# Swapping residues on a minibinder for an SCP2 domain-containing protein

The target is a bacterial SCP2 domain-containing protein.

Target sequence: MNVNFTITFDYQKFYKEEEFSQTESELRGKIASAKAIEGAVVLDAENQPTIEIIDELLPWIQNLCFRAVSQLMNGEEVRIHYFSRSGYLDLKPVGDNIEVSGNKTASGVYPKSTLLAALFACGERFDALMREIKSNDPNVIGNLNYMRQFAEMAREVLR

Starting minibinder: PKKLSKKEFNAILREFQKEARDLYYALINVKTEEQVIGALKEAYQKYKDEVYKAGSANADELVKELDEYLENMIAHVKLFHQ

Predicted complex (target, then binder):
Amino acid sequence: MNVNFTITFDYQKFYKEEEFSQTESELRGKIASAKAIEGAVVLDAENQPTIEIIDELLPWIQNLCFRAVSQLMNGEEVRIHYFSRSGYLDLKPVGDNIEVSGNKTASGVYPKSTLLAALFACGERFDALMREIKSNDPNVIGNLNYMRQFAEMAREVLR
Amino acid sequence: PKKLSKKEFNAILREFQKEARDLYYALINVKTEEQVIGALKEAYQKYKDEVYKAGSANADELVKELDEYLENMIAHVKLFHQ
Repeated sequence: MNVNFTITFDYQKFYKEEEFSQTESELRGKIASAKAIEGAVVLDAENQPTIEIIDELLPWIQNLCFRAVSQLMNGEEVRIHYFSRSGYLDLKPVGDNIEVSGNKTASGVYPKSTLLAALFACGERFDALMREIKSNDPNVIGNLNYMRQFAEMAREVLR
Repeated sequence: PKKLSKKEFNAILREFQKEARDLYYALINVKTEEQVIGALKEAYQKYKDEVYKAGSANADELVKELDEYLENMIAHVKLFHQ
């Protein structure tokens, strides 16, 4: 299964991760000066409907890709609320699987170890991109530092 | 009483959501949890009052959506301060 992020500036064009190469200075500049990084987190697995979470990315990377990993490893149910609109995503451990559902998305059932590894990998790729771009917005900088605390927690429980 | 169209309904909801996010970003790093929640509730009450004053047939439905979003934003405020 794959978990990917996309970035949008107008909610019409969603740019994939690979479109932010080092030569794309205009796109990277838009992220560096943005007060909010908007886009989607996309869960894609064989024989499951695609789950697409369109929102501000930073809360979702922090809470889904990192914080939820630790919570789900501890057997906790997780509800993550949308930031830019009403709605939520629920993640519930059931045996060796995680049931994912929400009031704004499709639903799916995924092997726990597979889902958590894919979520963490997506979060790490997002963080790597943000480290290269180097935001100049104090709130984004502070929020990334906070996100990274949860990234360390997730890395530890996945060892 | 006339019913708000889907477009009119969503426009009001989006306006509140934008105001709430602007309040969050303006206040989250400089105010206490209680102060941020208070500001969000004040904006909610303003929109709720205006929706009911207009008296549309689907006002209760819109106010329910405003309330659900307020709960979402409060959850984010509490998460930030943990």

Every structure, contact and outcome below was computed by a model, and none of it was measured in an experiment.

## Y69E

The first step made one swap in the starting design, which was the first parent (the best design so far). Our calculations indicated that Y69E disfavored complex formation with the target, so the parent stayed as it was.

Y69 sits on the binder's helix 3. Its side chain hydrogen-bonded to the backbone of the target's F83 and packed against S84 and R85, while its own backbone hydrogen-bonded to S86. E69 could not be placed with confidence. Glutamate is charged and has no aromatic ring, which probably made it a poor stand-in on this loop.

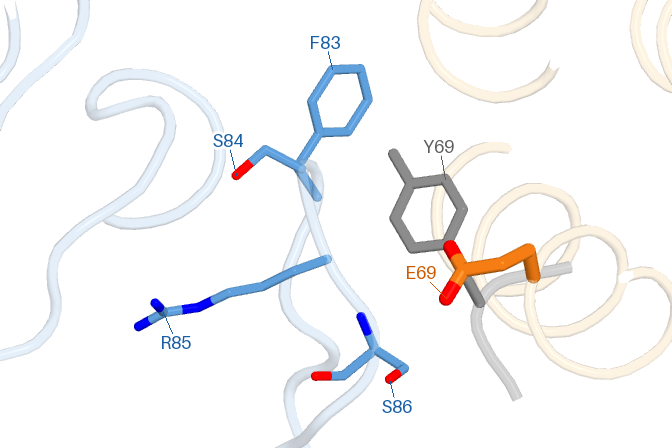
Close-up of Y69E, with the old side chain in gray, the new one in orange and the target's F83, S84, R85 and S86 in blue. Here and below, any dashes link polar atoms that lie close in one sampled model; the text follows the consensus of the predictions, so the two can differ.

## N72D

The N72D substitution was predicted to reduce affinity for the target, and it was dropped.

N72 is one helical turn further along helix 3. Its side chain hydrogen-bonded to the backbone of the target's R85 and G87 and packed on H81. The model gave no reliable position for D72. Aspartate is nearly the same size, so the likely problem is trading a neutral amide for a negative charge.

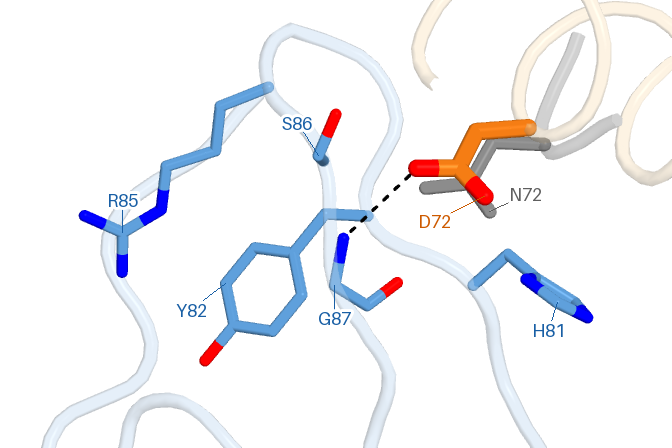
Close-up of N72D near the target's H81, Y82, R85, S86 and G87.

## E68D/N72Y

This step changed two neighbors on helix 3 together. The entry for E68D/N72Y listed its predicted effect on binding as unfavorable, and the parent was kept.

E68 had only grazed the target's S86, whereas N72 held the contacts described above. Neither new side chain had a trustworthy placement. Tyrosine is much bulkier than asparagine and lacks its amide, so N72Y may have done the damage, but the pair was never split.

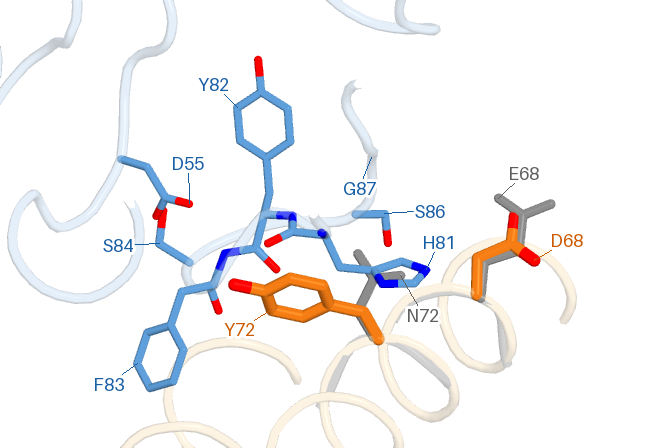
Close-up of E68D/N72Y, laid onto the earlier design's pose, with the target's D55, H81, Y82, F83, S84, S86 and G87.

## F80Y

Engineered into the parent, the F80Y mutation was predicted to preserve binding to the target. With no gain, it was not carried forward.

F80 lies near the end of helix 3 and made only slight contact with the target's N143 and Y146. Y80 packed on Y146, and its backbone hydrogen-bonded to the same residue. That bond did not come from the new hydroxyl. Phenylalanine and tyrosine are both large aromatics, which may be why little changed.

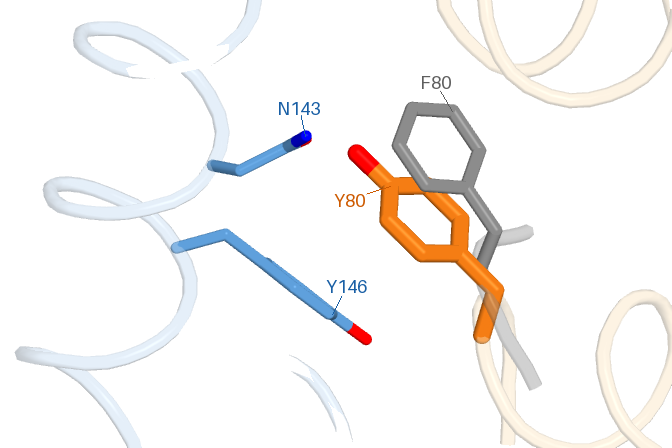
Close-up of F80Y beside the target's N143 and Y146.

## N29Q/M73F

N29Q/M73F is worth a look, because the pair was predicted to impair binding to the target. The parent stood.

N29, in a loop, just brushed the target's N139. M73, on helix 3, packed on F83. After the swaps, neither residue had a dependable pose. Glutamine is longer than asparagine, and phenylalanine is stiffer than methionine, but this step can't say which change mattered.

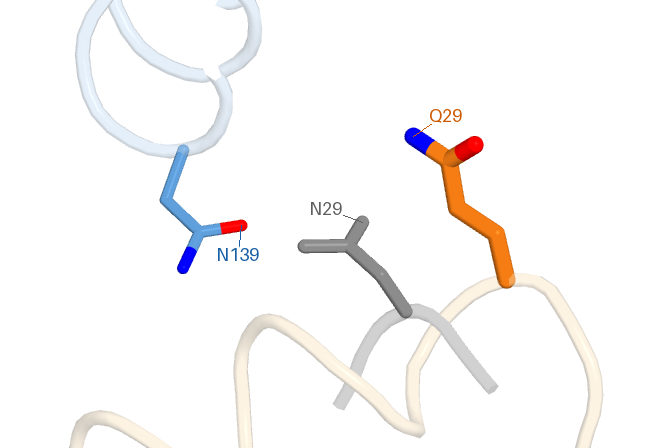
Close-up of N29Q from the double swap, with the target's N139.

## N29K

With N29K, predicted binding improved over the parent, and this design became the new parent.

The same loop position now carried a lysine, and the light touch on the target's N139 gave way to a hydrogen bond with N143. Lysine is longer than asparagine and positively charged, so extra reach toward a polar partner is a reasonable explanation.

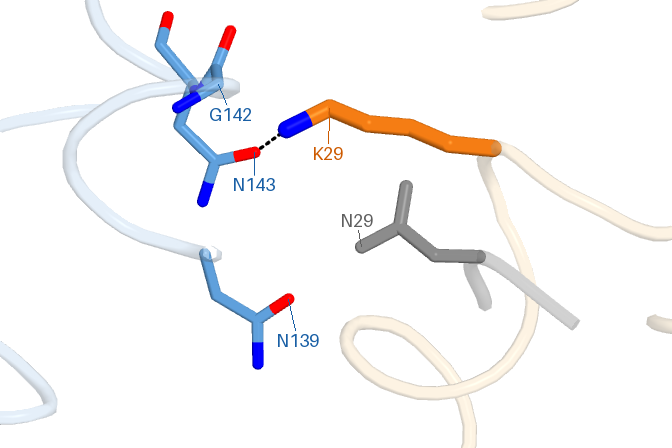
Close-up of N29K near the target's N139, G142 and N143.

## Y25T

Our calculations indicated that Y25T was neutral toward complex formation with the target. The N29K design remained the parent.

Y25, on helix 1, hydrogen-bonded to the target's E56 and packed on E56 and F83. The much smaller T25 lost all of that and only skimmed N139. Elsewhere, the binder's R21 gained a salt bridge with the target's E38. That gain may have helped balance the loss, though the contacts don't settle it.

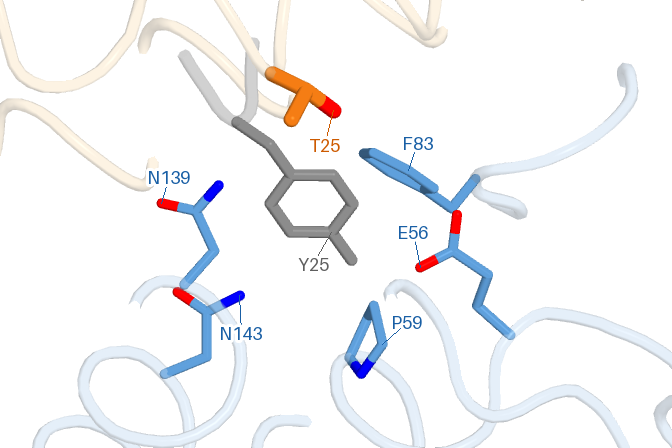
Close-up of Y25T with the target's E56, P59, F83, N139 and N143.

## H76N/F80Y

The H76N/F80Y substitution was predicted to enhance affinity for the target. Both swaps were carried forward alongside N29K.

Both positions are on helix 3. H76 used its side chain to hydrogen-bond to the backbone of the target's H81 and Y82, and it packed on H81 and F83. The smaller N76 kept the bond to Y82 and the packing on F83. Y80 still packed on Y146, but the backbone hydrogen bond there was gone. R21 gained its salt bridge with E38.

F80Y alone had been neutral in an earlier parent, which hints that H76N mattered, but the credit belongs to the pair. The contact changes don't clearly explain the gain.

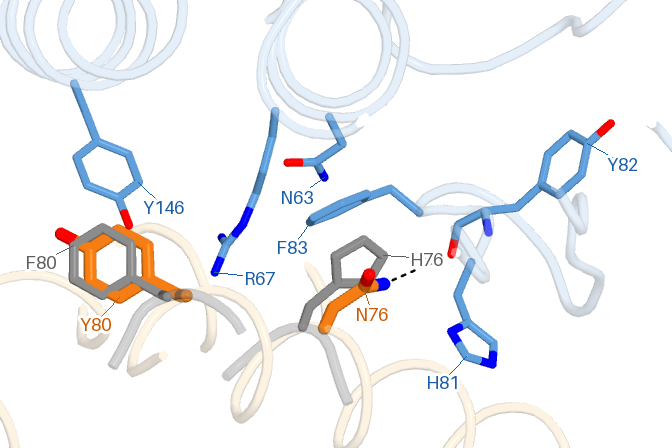
Close-up of H76N/F80Y with the target's N63, R67, H81, Y82, F83 and Y146.

## E65N

The entry for E65N listed its predicted effect on binding as null, so the parent didn't change.

E65 sits on helix 3 and had only a marginal contact with the target's S86. N65 had the same. The swap removed a negative charge, but with so little contact at stake, a flat result is unsurprising.

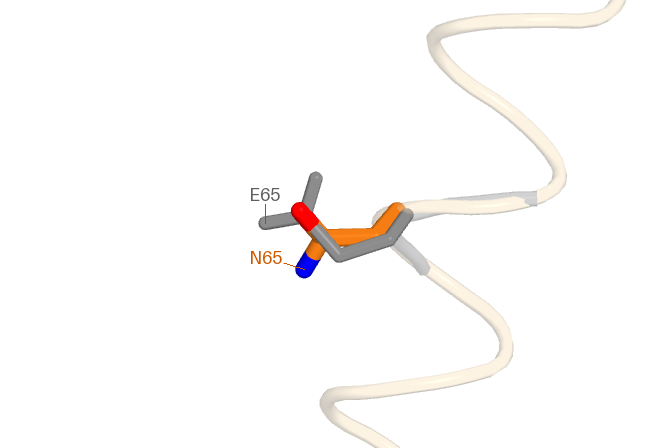
Close-up of E65N, where no target residue is close enough to be drawn.

## Q17I

Engineered into the parent, the Q17I mutation was predicted to tighten binding to the target by a large margin. It was kept, giving a parent with N29K, H76N, F80Y and Q17I.

Q17, on helix 1, had hovered at the edge of the target's S84, R85 and S86. I17 packed on S84, while R21 gave up its own packing there. Isoleucine is nonpolar and glutamine is polar, so the likely benefit is a side chain better suited to close packing.

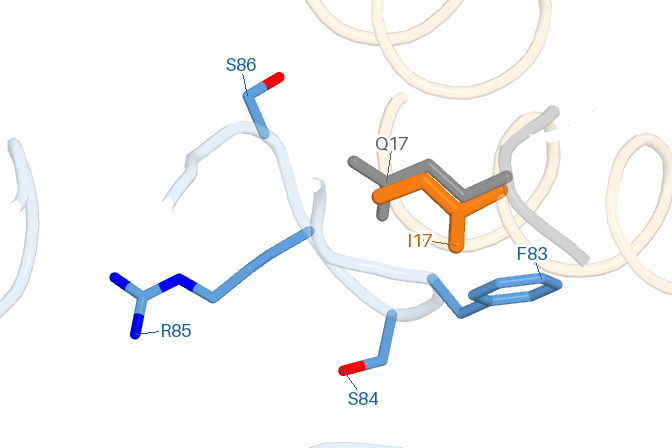
Close-up of Q17I with the target's F83, S84, R85 and S86.

## E68P

E68P is worth a look, because it was predicted to impair binding to the target severely. The parent was retained.

Residue 68 itself barely met the target's S86 before or after. The changes were elsewhere in the binder: R21 lost packing on F83, Y25 lost packing on E56, and Y69 lost its side-chain hydrogen bond to the backbone of F83. New packing by K29 on G142 and by Y69 on S86 evidently didn't compensate. Proline fits poorly inside a helix, so a disturbed helix 3 is the probable cause.

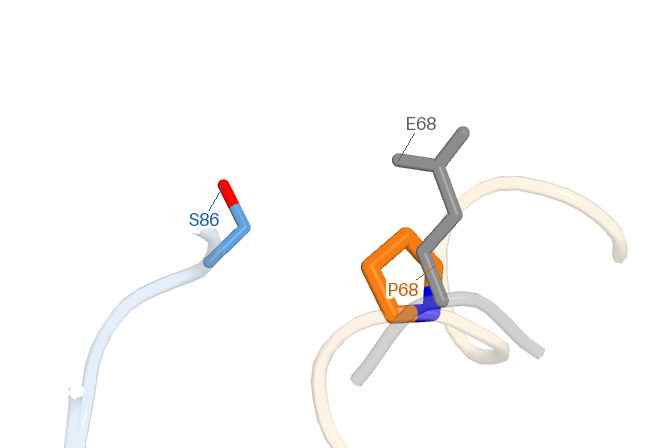
Close-up of E68P with the target's S86.

## E68L

With E68L, predicted binding held steady versus the parent, which was left unchanged.

L68 made the same fleeting contact with the target's S86 as E68 had. Y69 lost its backbone hydrogen bond to S86, yet the prediction hardly shifted. Swapping a charged side chain for a greasy one seems to matter little where so little touches the target.

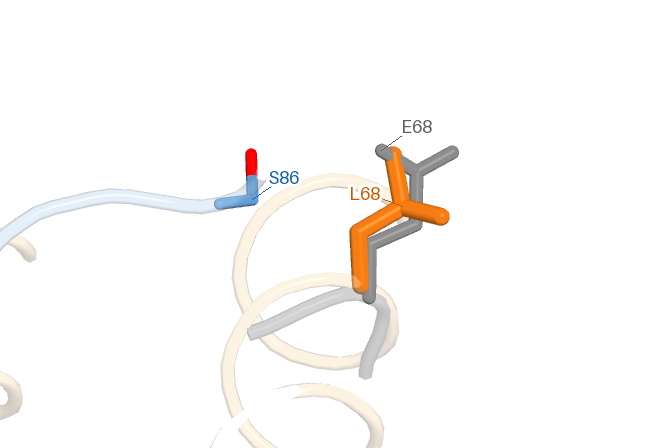
Close-up of E68L with the target's S86.

## Y24L

Our calculations indicated that Y24L strongly disfavored complex formation with the target. It was rejected.

Y24, on helix 1, packed on the target's F83, and L24 still did. Around it, K29 lost its hydrogen bond to N143, and Y69 lost both its packing on F83 and its backbone hydrogen bond to S86. Leucine has neither tyrosine's aromatic ring nor its hydroxyl, and losing both probably weakened the fit around F83.

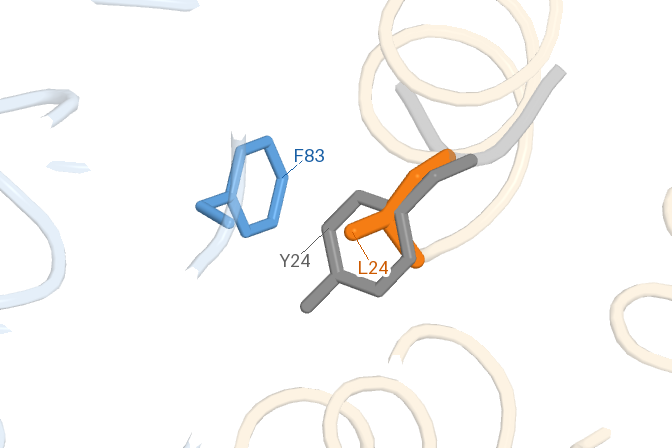
Close-up of Y24L with the target's F83.

## Y24F

The Y24F substitution was predicted to reduce affinity for the target, though less drastically than Y24L. The parent held.

F24 kept the aromatic ring and the packing on the target's F83. Only the hydroxyl was removed, so that polar group probably matters. The listed contacts don't show how, since Y24 had no recorded hydrogen bond to the target.

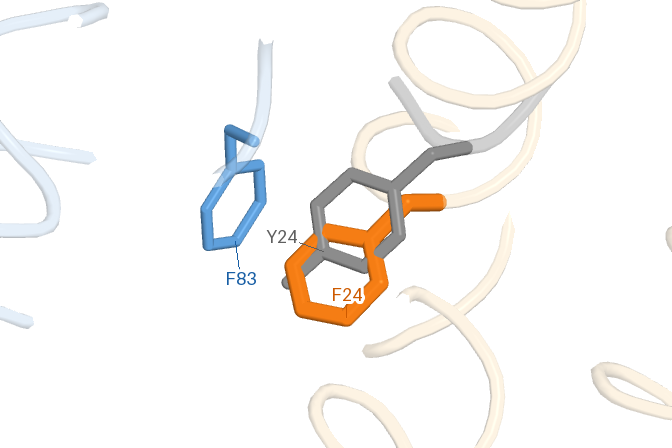
Close-up of Y24F with the target's F83.

## A75I

The entry for A75I listed its predicted effect on binding as strongly unfavorable, and the swap was discarded.

A75, on helix 3, packed on the target's H81, and so did I75. K29 even picked up packing on G142. The contacts alone therefore don't explain the drop. Isoleucine is much larger than alanine, so crowding is a plausible cause.

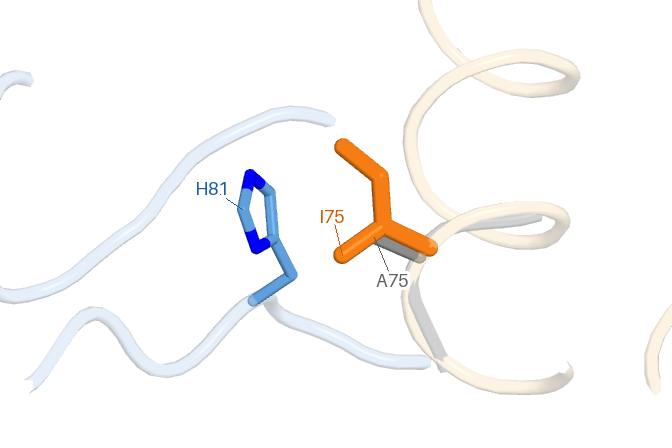
Close-up of A75I with the target's H81.

## Y25T, in the newer parent

Engineered into the parent that now held Q17I, H76N and F80Y as well as N29K, the Y25T mutation was predicted to tighten binding to the target. It was carried forward.

Y25 again gave up its hydrogen bond to the target's E56 and its packing on E56 and F83. This time T25 packed on N139 rather than just skimming it. A small side chain may suit that spot better, but the contacts don't reveal why the same swap was neutral earlier.

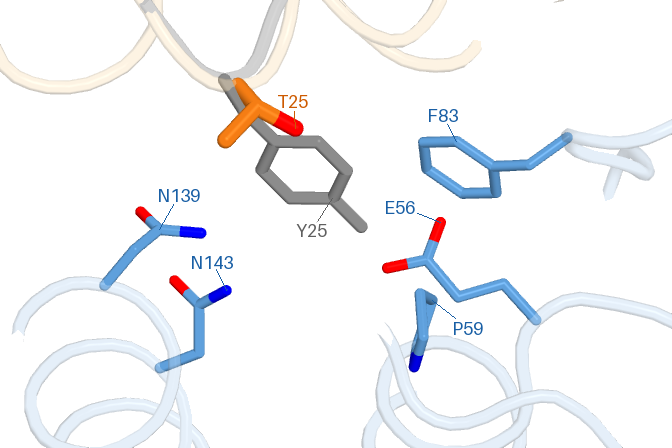
Close-up of Y25T in the newer parent, with the target's E56, P59, F83, N139 and N143.

## The best design

The overall best was this last parent, with Q17I, Y25T, N29K, H76N and F80Y. It was predicted to bind far better than the starting design, with a confidently modelled interface.

Final sequence: PKKLSKKEFNAILREFIKEARDLYTALIKVKTEEQVIGALKEAYQKYKDEVYKAGSANADELVKELDEYLENMIANVKLYHQ

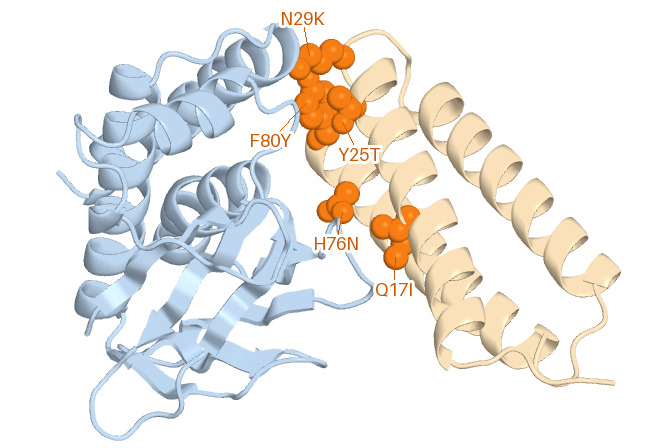
The whole final complex, with the target in pale blue, the binder in pale orange and the side chains that differ from the start as orange spheres.

## What this target wants from a binder

The predictions favor a binder that grips the target's 81–87 stretch with helices 1 and 3. On helix 3, keep Y69 and N72: the tyrosine combines aromatic packing with hydrogen bonding, and the asparagine's neutral amide reaches the loop backbone. Avoid glutamate at 69 and aspartate at 72. Tyrosine at 72 also looks risky, though it was tried only with E68D.

Around F83, the full tyrosine at 24 is favored, since losing the hydroxyl hurt and losing the ring as well hurt more. Keep 75 small beside H81. Asparagine at 76 looks good, but it was tested only with F80Y. M73 packs on F83 and is best left alone, though its one swap was paired with N29Q.

Position 17 favors a nonpolar side chain against S84. R21 was never varied, but its modelled salt bridges with E38 and E56 argue for keeping a positive charge there.

Toward the target's N139 and N143, a long, positively charged lysine at 29 is favored, with a small threonine at 25, whose benefit depended on the parent. Position 80 accepts either large aromatic.

Positions 65 and 68 carry little of the interface. They tolerated N65 and L68, but proline at 68 should be avoided.